The target was ribosome hibernation promoting factor from Verrucomicrobiota.

Target sequence: MNGQINITGINLELTEALKNYVNEKAAKLFEHNDRIIRANFDLEYIPTKAPEQSFVAKSTIEIAGPNIVLSVTSADLYKSIDELMDKLIRQIRRAHRLEKEKRNHPQDIDIGDDIPKTK

Starting antibody Fv (heavy chain H: and light chain L:, each numbered sequentially; unprefixed residues are the target's): VH: EVHLVESGGALVKPGGSLKLSCAASGFTFSRSAMSWVRQTPDKRLEWVATIHHDGNRAYYPDSVKGQFTISRDNAKNTLYLQMSSLKSEDTAMYYCSILANDDNDYWGQGTSVTVSS VL: DVLMTQTPLSLPVSLGDQASISCKSSQSLLALNGNTYLEWYLQKPGQSPKLLVYKVSNRASGVPDRFSGSGSGTDFTLKISRVEAEDLGTYYCFQGLYLPLAFGGGTKLEIK

Computed backbone of the complex, before any changes:
């Protein structure tokens, strides 16, 4: 499975260290759910803000089903990334479990064959 | 109350150097990003530098990058602007500022820099 | 770089008039956190600039309700419903999101 990871920065230099950090953390997301198509990360520094409001890490996870969109803001870019990844993993695992539960509890509704939902 | 007082403006010749200071009080200086903004004689406002609260990140427009250096001393509650290789285009009123990130902003009275032969 | 274009450059008015000032940015000022970092400042004669409006439409503390900001994306407007003598001066829009930070060119509000 080839997952794509895209990283953009606003007011930030995307150093190799930063790109490697994001890539390593994001690779774990693909391990927990094989339906992920692409993981987009947007990293932003807002220069005039108080410390707790200055670093934003946002993700858009393209997955079979609804996209997962989360953001974390904190006083430190790496802290924002770490908290974002923790929240993402929990949501990705929840999505995987719900998909398994739908398969394990077959619907007996007689119109279910003609009503498509997310797989 | 928040007070910002700039000093160090002077008349200098082209190619000269000057260091501006801004004395800050009435707030926790070490937790605030600080900026320098200049106003040229034609009344345009130009952002010239911002420094992160801990002093470890500084940002400049290309027009002054390599020419100006913003710095801070959090123990003395003082913001600085070191200017070098001054040109006539650098003639302006220089303001020390906390640019708004909420419903309040703060500006000093300004200090005047004139670069003339 | 984000270009901030203000119009008009000069706005002569009579006291009690409505006034409208336009600011356009070359790209959207919507941040990842959902805020739009467009501000309006007033510089009265002989004074430092002072915030009037932040995040497009929020009046700063102590600013009268005759001032209203509006807009979205790249197009922004400051309106003054009834101009008073204390409103005279130069108005600047400002974007606080993208480095380099940038002011508009200014609009001088003056008595005709």
């Amino acid at each position: 499975m080839n997952g794509q990871i895209n990283i953009t920065g606003i007011n930030l230099e995307l150093t190799e260290a930063l790109k490697n950090y994001v890539n390593e953390k994001a690779a774990k997301l693909f391990e927990h759910n094989d339906r992920i198509i692409r993981a987009n990360f947007d990293l932003e520094y807002i220069p005039t803000k108080a410390p707790e409001q200055s670093f934003v890490a946002k993700s858009t996870i393209e997955i079979a089903g609804p996209n997962i969109v989360l953001s974390v803001t904190s006083a430190d870019l790496y802290k924002s990334i770490d908290e974002l990844m923790d929240k993402l993993i929990r949501q990705i695992r929840r999505a995987h479990r719900l998909e398994k539960e739908k398969r394990n509890h077959p619907q007996d509704i007689d119109i279910g064959d003609d009503i498509p939902k997310t797989k | 109350e928040v007070h910002l007082v700039e000093s160090g403006g002077a008349l200098v010749k082209p190619g000269g150097s000057l260091k501006l200071s801004c004395a800050a009080s009435g707030f926790t200086f070490s937790r605030s990003a600080m900026s320098w903004v200049r106003q040229t004689p034609d009344k345009r406002l130009e952002w010239v530098a911002t420094i992160h609260h801990d002093g470890n990140r500084a940002y400049y427009p290309d027009s002054v990058k390599g020419q100006f250096t913003i710095s801070r001393d959090n123990a003395k509650n003082t913001l600085y602007l070191q200017m070098s290789s001054l040109k006539s285009e650098d003639t302006a009123m220089y303001y020390c500022s906390i640019l708004a990130n909420d419903d309040n902003d703060y500006w000093g009275q300004g200090t005047s820099v004139t670069v003339s032969s | 770089d984000v270009l901030m274009t203000q119009t008009p450059l000069s706005l002569p008015v009579s006291l009690g008039d409505q006034a409208s000032i336009s600011c356009k940015s070359s790209q959207s000022l919507l941040a990842l956190n959902g805020n739009t970092y467009l501000e309006w400042y007033l510089q009265k004669p002989g004074q430092s600039p002072k915030l009037l409006v932040y995040k497009v439409s929020n009046r700063a503390s102590g600013v009268p309700d005759r001032f209203s900001g509006s807009g979205s994306g790249t197009d922004f407007t400051l309106k003054i419903s009834r101009v008073e003598a204390e409103d005279l001066g130069t108005y600047y829009c400002f974007q606080g999101l993208y480095l380099p930070l940038a002011f508009g060119g200014g609009t001088k509000l003056e008595i005709k």

All structures and effects reported here were computed, and none was measured.

Relative to the starting design, the L:Leu101Phe mutant was predicted to bind worse. The leucine, in CDR-L3, lay against Pro47, and the larger ring reached Thr48 as well. H:Tyr59 and L:Gly96 gained contacts with this target loop, but H:Ala33 lost Thr48, so the added bulk may have disturbed the existing fit.

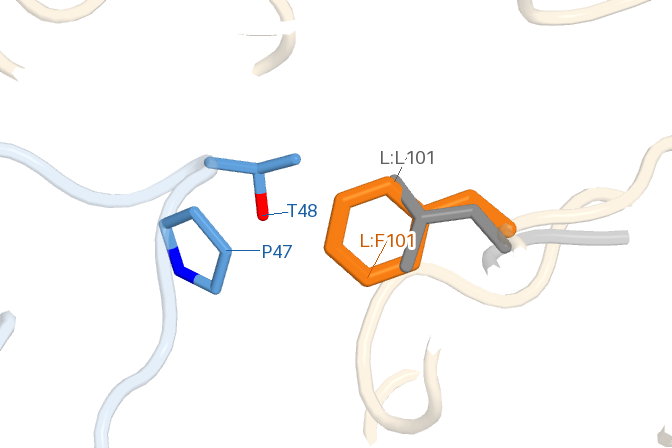
L:Leu101Phe beside Pro47 and Thr48, with the old side chain gray, the new one orange and target residues blue. Here and below, any dashes link polar atoms that lie close in one sampled model; some don't hold up in repeat predictions, and the text doesn't count them.

The L:Leu32Lys mutant bound far more weakly in the model than the running best, still the starting design. This CDR-L1 leucine had touched Asp42, Leu43, Glu44, Val56 and Lys58, with a backbone hydrogen bond to Glu44. The mutant could not be placed reliably on the target. Despite the nearby acids, a long cationic side chain may have been hard to accommodate beside Val56 and Lys58.

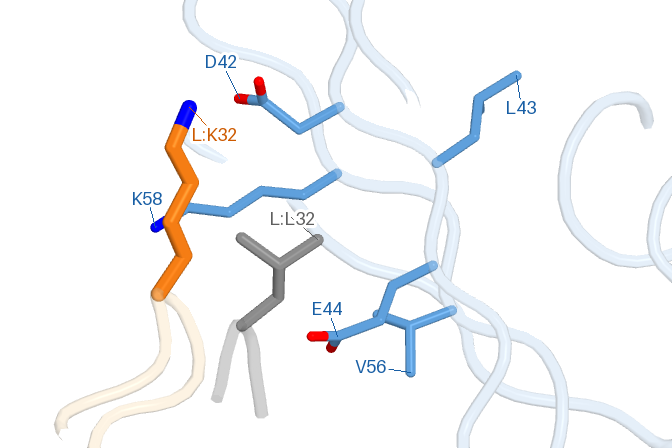
L:Leu32Lys, superimposed on the earlier design's pose, with Asp42, Leu43, Glu44, Val56 and Lys58.

Together, H:Asn101Glu and L:Tyr37Trp appeared to compromise predicted binding severely. The CDR-H3 asparagine had rested against Lys49, and the CDR-L1 tyrosine against Ile46 and Lys49. No dependable binding geometry emerged for the mutant, and the loss could not be assigned to either the new charge or the larger ring.

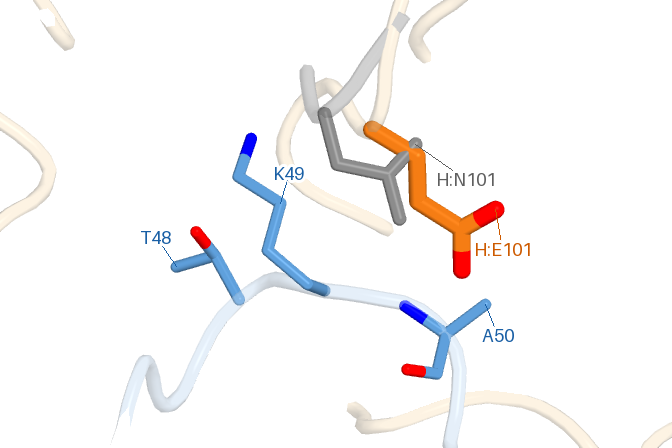
H:Asn101Glu with Thr48, Lys49 and Ala50.

With H:Arg31Lys in the binder, computed binding went down. The CDR-H1 arginine had formed a salt bridge with Glu52, whereas the lysine only grazed Pro51, and H:Ala33 again lost Thr48. Positive charge alone was apparently insufficient, perhaps because lysine lacks the reach and broad hydrogen-bonding group of arginine.

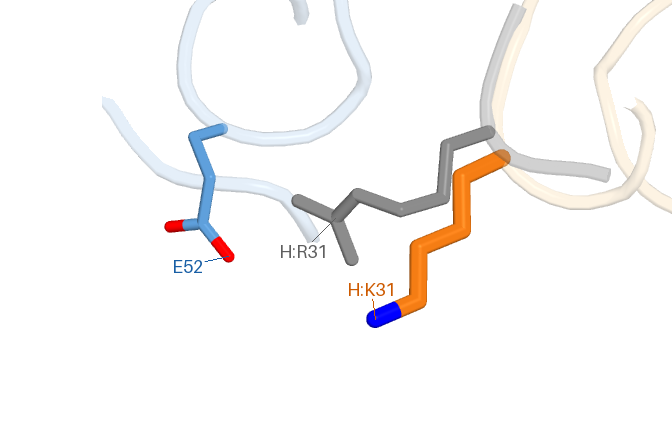
H:Arg31Lys with Glu52.

When the binder carried L:Asn33Asp, its predicted affinity rose, and this mutant became the running best. The CDR-L1 asparagine had made only marginal contact with Glu44 and Ile46. The aspartate settled against Ile46 and formed a salt bridge with Lys49, a plausible source of the gain. CDR-L3 also picked up contacts with Ile46 and Thr48, although the H:Arg31 salt bridge, the H:Ala33 contact with Thr48 and the L:Tyr37 contact with Lys49 were lost.

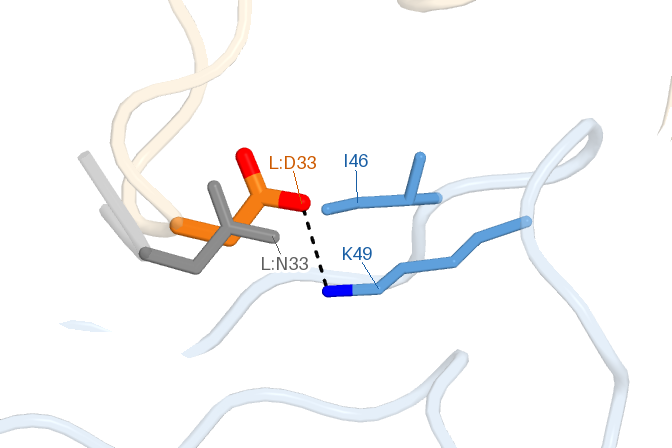
L:Asn33Asp with Ile46 and Lys49.

The pair H:Ala100Gly and L:Leu32Gly was a gain for modelled binding, and both replacements were carried forward. The pose shifted. In CDR-H3, where the alanine had only brushed Thr48, the glycine backbone hydrogen-bonded to Thr48 and Lys49. L:Gly32 gave up the leucine's packing but kept the backbone bond to Glu44 and added one to Ser71. H:Asp102 took over from L:Asp33 as the salt-bridge partner of Lys49. Removing side chains may have let the loops approach more closely, though neither replacement was tested alone.

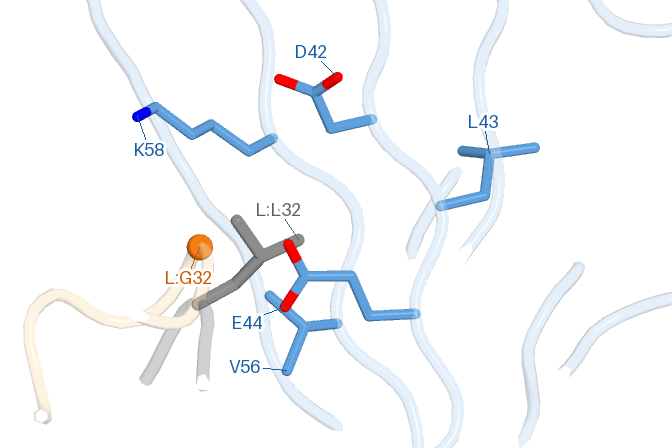
L:Leu32Gly with Asp42, Leu43, Glu44, Val56 and Lys58.

Relative to this new running best, the L:Asp33Ser and L:Tyr37Leu double mutant was expected to bind about the same, and it was not retained. The aspartate now lay against Val56, which the serine hardly reached, and L:Gly32 lost its bond to Ser71. The leucine preserved the tyrosine's contacts with Ile46 and Lys49. In this pose, neither the acid nor the aromatic ring seemed essential.

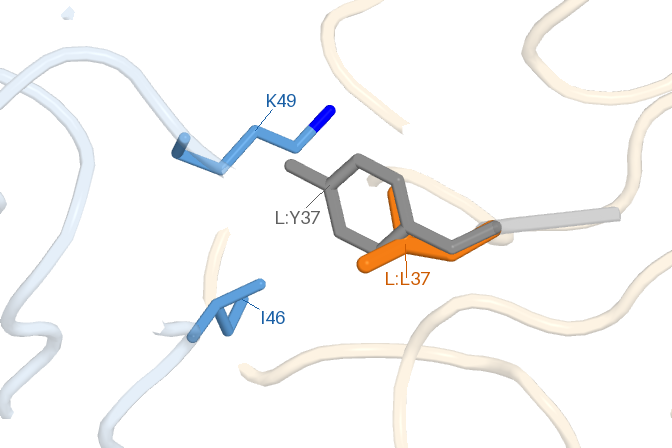
L:Tyr37Leu with Ile46 and Lys49.

Compared with the running best, the L:Leu99Gly mutant was predicted to bind far more weakly. The backbone hydrogen bond from this CDR-L3 position to Asn11 survived, but the leucine's packing against Asn11 and Pro47 disappeared. L:Leu97 lost Ile10 and H:Gly100 lost its bonds to Thr48 and Lys49, while CDR-H2 gained contacts with Tyr45 and Phe55. The leucine side chain thus appeared to steady the wider interface.

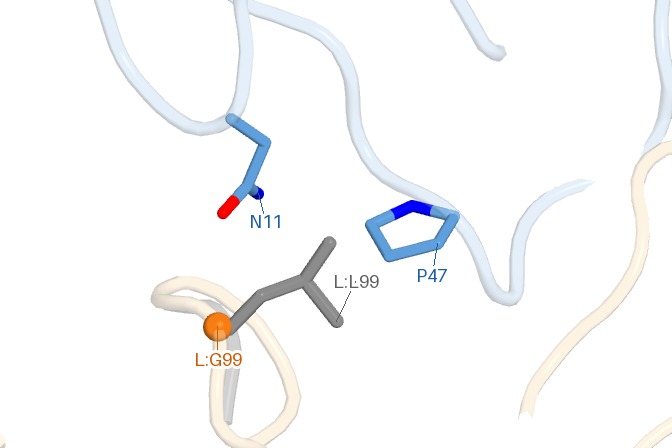
L:Leu99Gly with Asn11 and Pro47.

H:His52Ile appeared to be roughly neutral in the prediction and was not kept. The CDR-H2 histidine sat at the fringe of Tyr45, and the isoleucine only skimmed Tyr45 and Pro47, so its hydrophobic surface found little use. The backbone bonds from H:Gly100 to Lys49 and from L:Gly32 to Ser71 were lost, and L:Lys55 came near the like-charged Lys49, with no clear net cost.

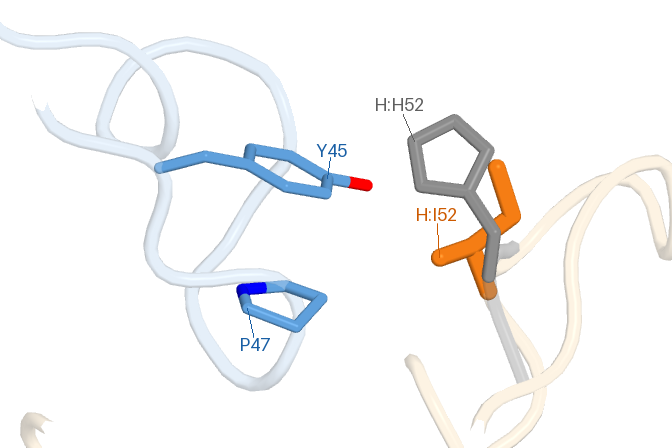
H:His52Ile with Tyr45 and Pro47.

With H:His52Asn at the same position, computed binding went up, and this mutant became the running best. Like the histidine, the asparagine had little contact with Tyr45, but nearby H:Arg57 now lay against that ring. The benefit was possibly indirect, with a smaller polar residue leaving room for the arginine.

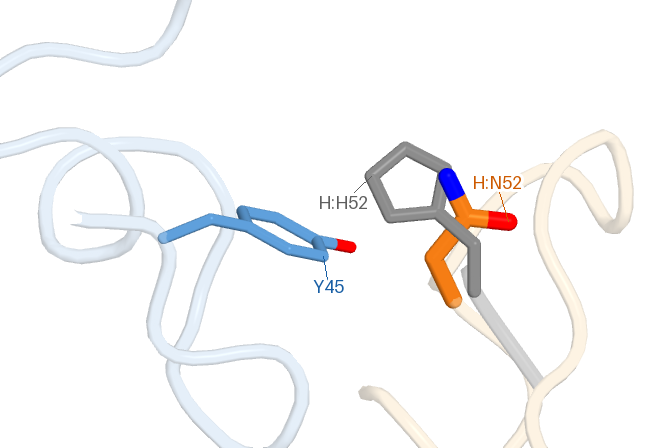
H:His52Asn with Tyr45.

When the binder carried H:Tyr59Asn and H:Asn101Gly, its predicted affinity held about steady, and neither replacement was adopted. The CDR-H2 tyrosine's packing against Tyr45 and Pro47 dwindled to a light touch, and position H:101, already peripheral, ceased to make consistent contact. Other losses included the H:Asp102 salt bridge to Lys49. New contacts from H:Thr50 and H:Leu99 to Thr48 may have compensated.

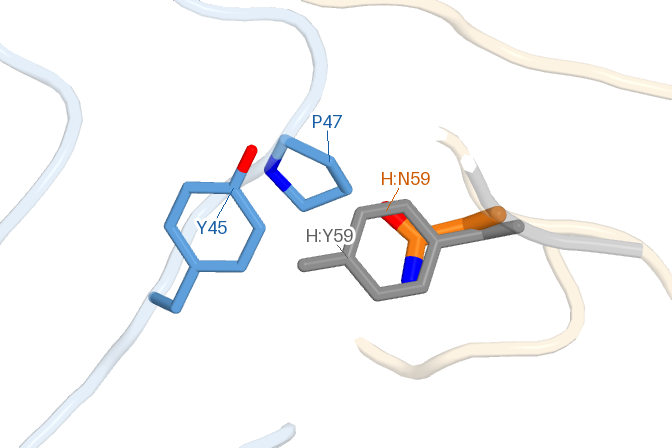
H:Tyr59Asn with Tyr45 and Pro47.

L:Leu99Asp was a large loss for modelled binding. Like the glycine before it, the aspartate kept the backbone bond to Asn11 but not the packing against Asn11 and Pro47. L:Leu97 again lost Ile10, H:Gly100 lost its bond to Lys49, and L:Lys55 approached that lysine. Both results suggested that this site needed nonpolar bulk.

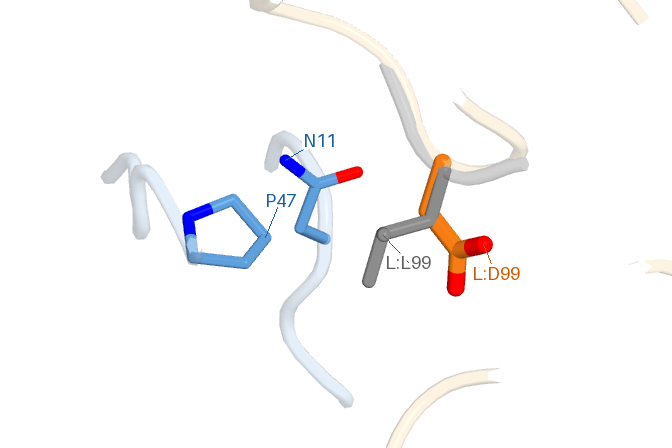
L:Leu99Asp with Asn11 and Pro47.

Relative to the running best, the L:Gly32Asn mutant was predicted to bind worse. The asparagine retained the backbone bond to Glu44, added a side-chain hydrogen bond to it, and lay against Glu44 and Lys58. These local gains did not explain the outcome. L:Leu97 lost Ile10, however, so accommodating the side chain may have cost hydrophobic packing elsewhere.

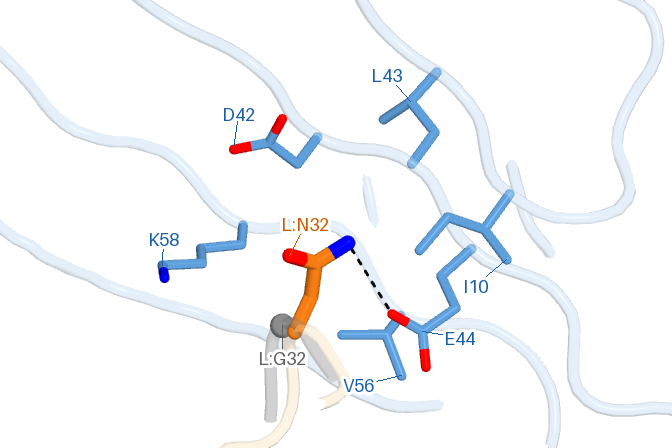
L:Gly32Asn with Ile10, Asp42, Leu43, Glu44, Val56 and Lys58.

The L:Leu97Gln mutant bound far more weakly in the model than the running best. This CDR-L3 leucine had nestled against Ile10 and Ile46, and the glutamine kept only the backbone hydrogen bond to Asn11. A polar amide was presumably a poor partner for the two isoleucines.

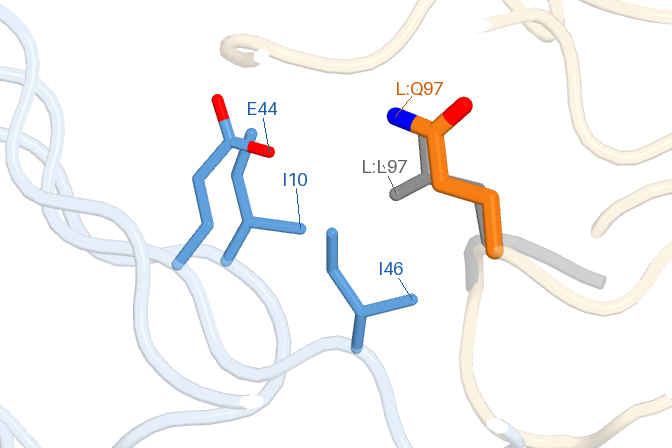
L:Leu97Gln with Ile10, Glu44 and Ile46.

H:Ser35Ala appeared to leave predicted binding essentially unchanged and was not retained. The CDR-H1 serine had only just reached Thr48, and the alanine made no lasting contact with the target. H:Arg31 lost its contact with Pro51, but the serine hydroxyl seemed to contribute little.

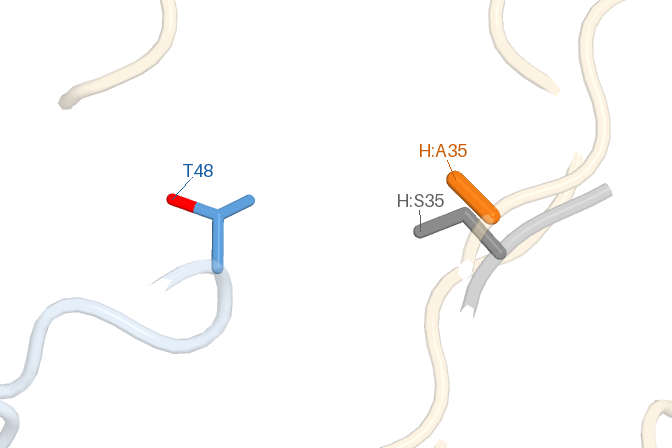
H:Ser35Ala with Thr48.

With H:Ala33Tyr and H:Ser35Pro together, computed binding went down. The tyrosine extended the alanine's contact with Thr48 to Pro47, while the proline lost the serine's faint touch on Thr48. H:Arg31, H:Thr50 and H:Arg57 parted from Pro51, Pro47 and Tyr45, respectively, and L:Lys55 moved near Lys49. Crowding by the ring or backbone strain from the proline could have been responsible, and the two were not separated.

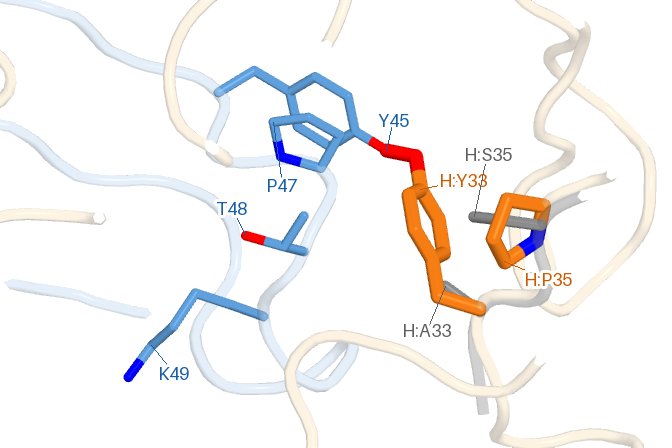
H:Ala33Tyr and H:Ser35Pro with Tyr45, Pro47, Thr48 and Lys49.

The best design overall carried H:His52Asn, H:Ala100Gly, L:Leu32Gly and L:Asn33Asp. It had a confidently modelled interface and was predicted to bind far better than the starting design.

Final sequence: VH: EVHLVESGGALVKPGGSLKLSCAASGFTFSRSAMSWVRQTPDKRLEWVATINHDGNRAYYPDSVKGQFTISRDNAKNTLYLQMSSLKSEDTAMYYCSILGNDDNDYWGQGTSVTVSS VL: DVLMTQTPLSLPVSLGDQASISCKSSQSLLAGDGNTYLEWYLQKPGQSPKLLVYKVSNRASGVPDRFSGSGSGTDFTLKISRVEAEDLGTYYCFQGLYLPLAFGGGTKLEIK

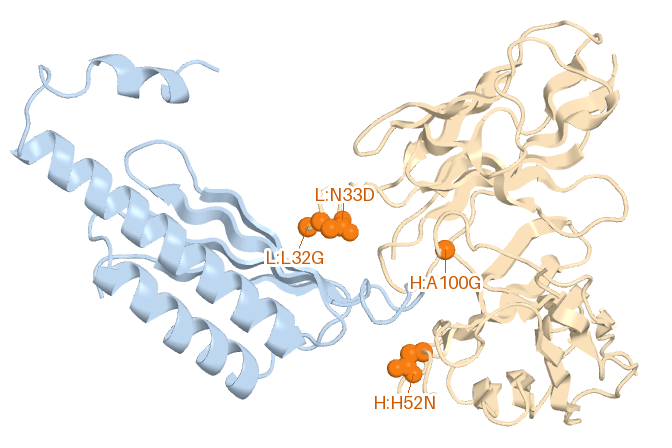
The whole final complex, with the target pale blue, the binder pale orange and side chains differing from the start as orange spheres.

The predictions favored a binder that enclosed the target segment from Glu44 to Glu52 and held the adjacent Ile10 and Asn11. The clearest preference was for hydrophobic side chains in CDR-L3, with L:Leu97 against Ile10 and Ile46 and L:Leu99 against Asn11 and Pro47. Backbone bonds to Asn11 were not enough without them. Glycines at H:100 and L:32 were favored as a pair, bonding through their backbones to Thr48, Lys49 and Glu44. Lys49 was met by an acid, first L:Asp33 and later H:Asp102, although that salt bridge seemed replaceable. Arginine was preferred to lysine at H:31, opposite Glu52, and asparagine to histidine or isoleucine at H:52, beside Tyr45. Positions H:35, H:59, H:101, L:33 and L:37 accepted smaller residues in the combinations tried.

The predictions disfavored polar residues at L:97 and L:99, glycine at L:99, lysine or asparagine at L:32, and phenylalanine at L:101. They also argued against H:Asn101Glu with L:Tyr37Trp, and H:Ala33Tyr with H:Ser35Pro. Extra local contacts were not favored where they came at the expense of packing elsewhere in the interface.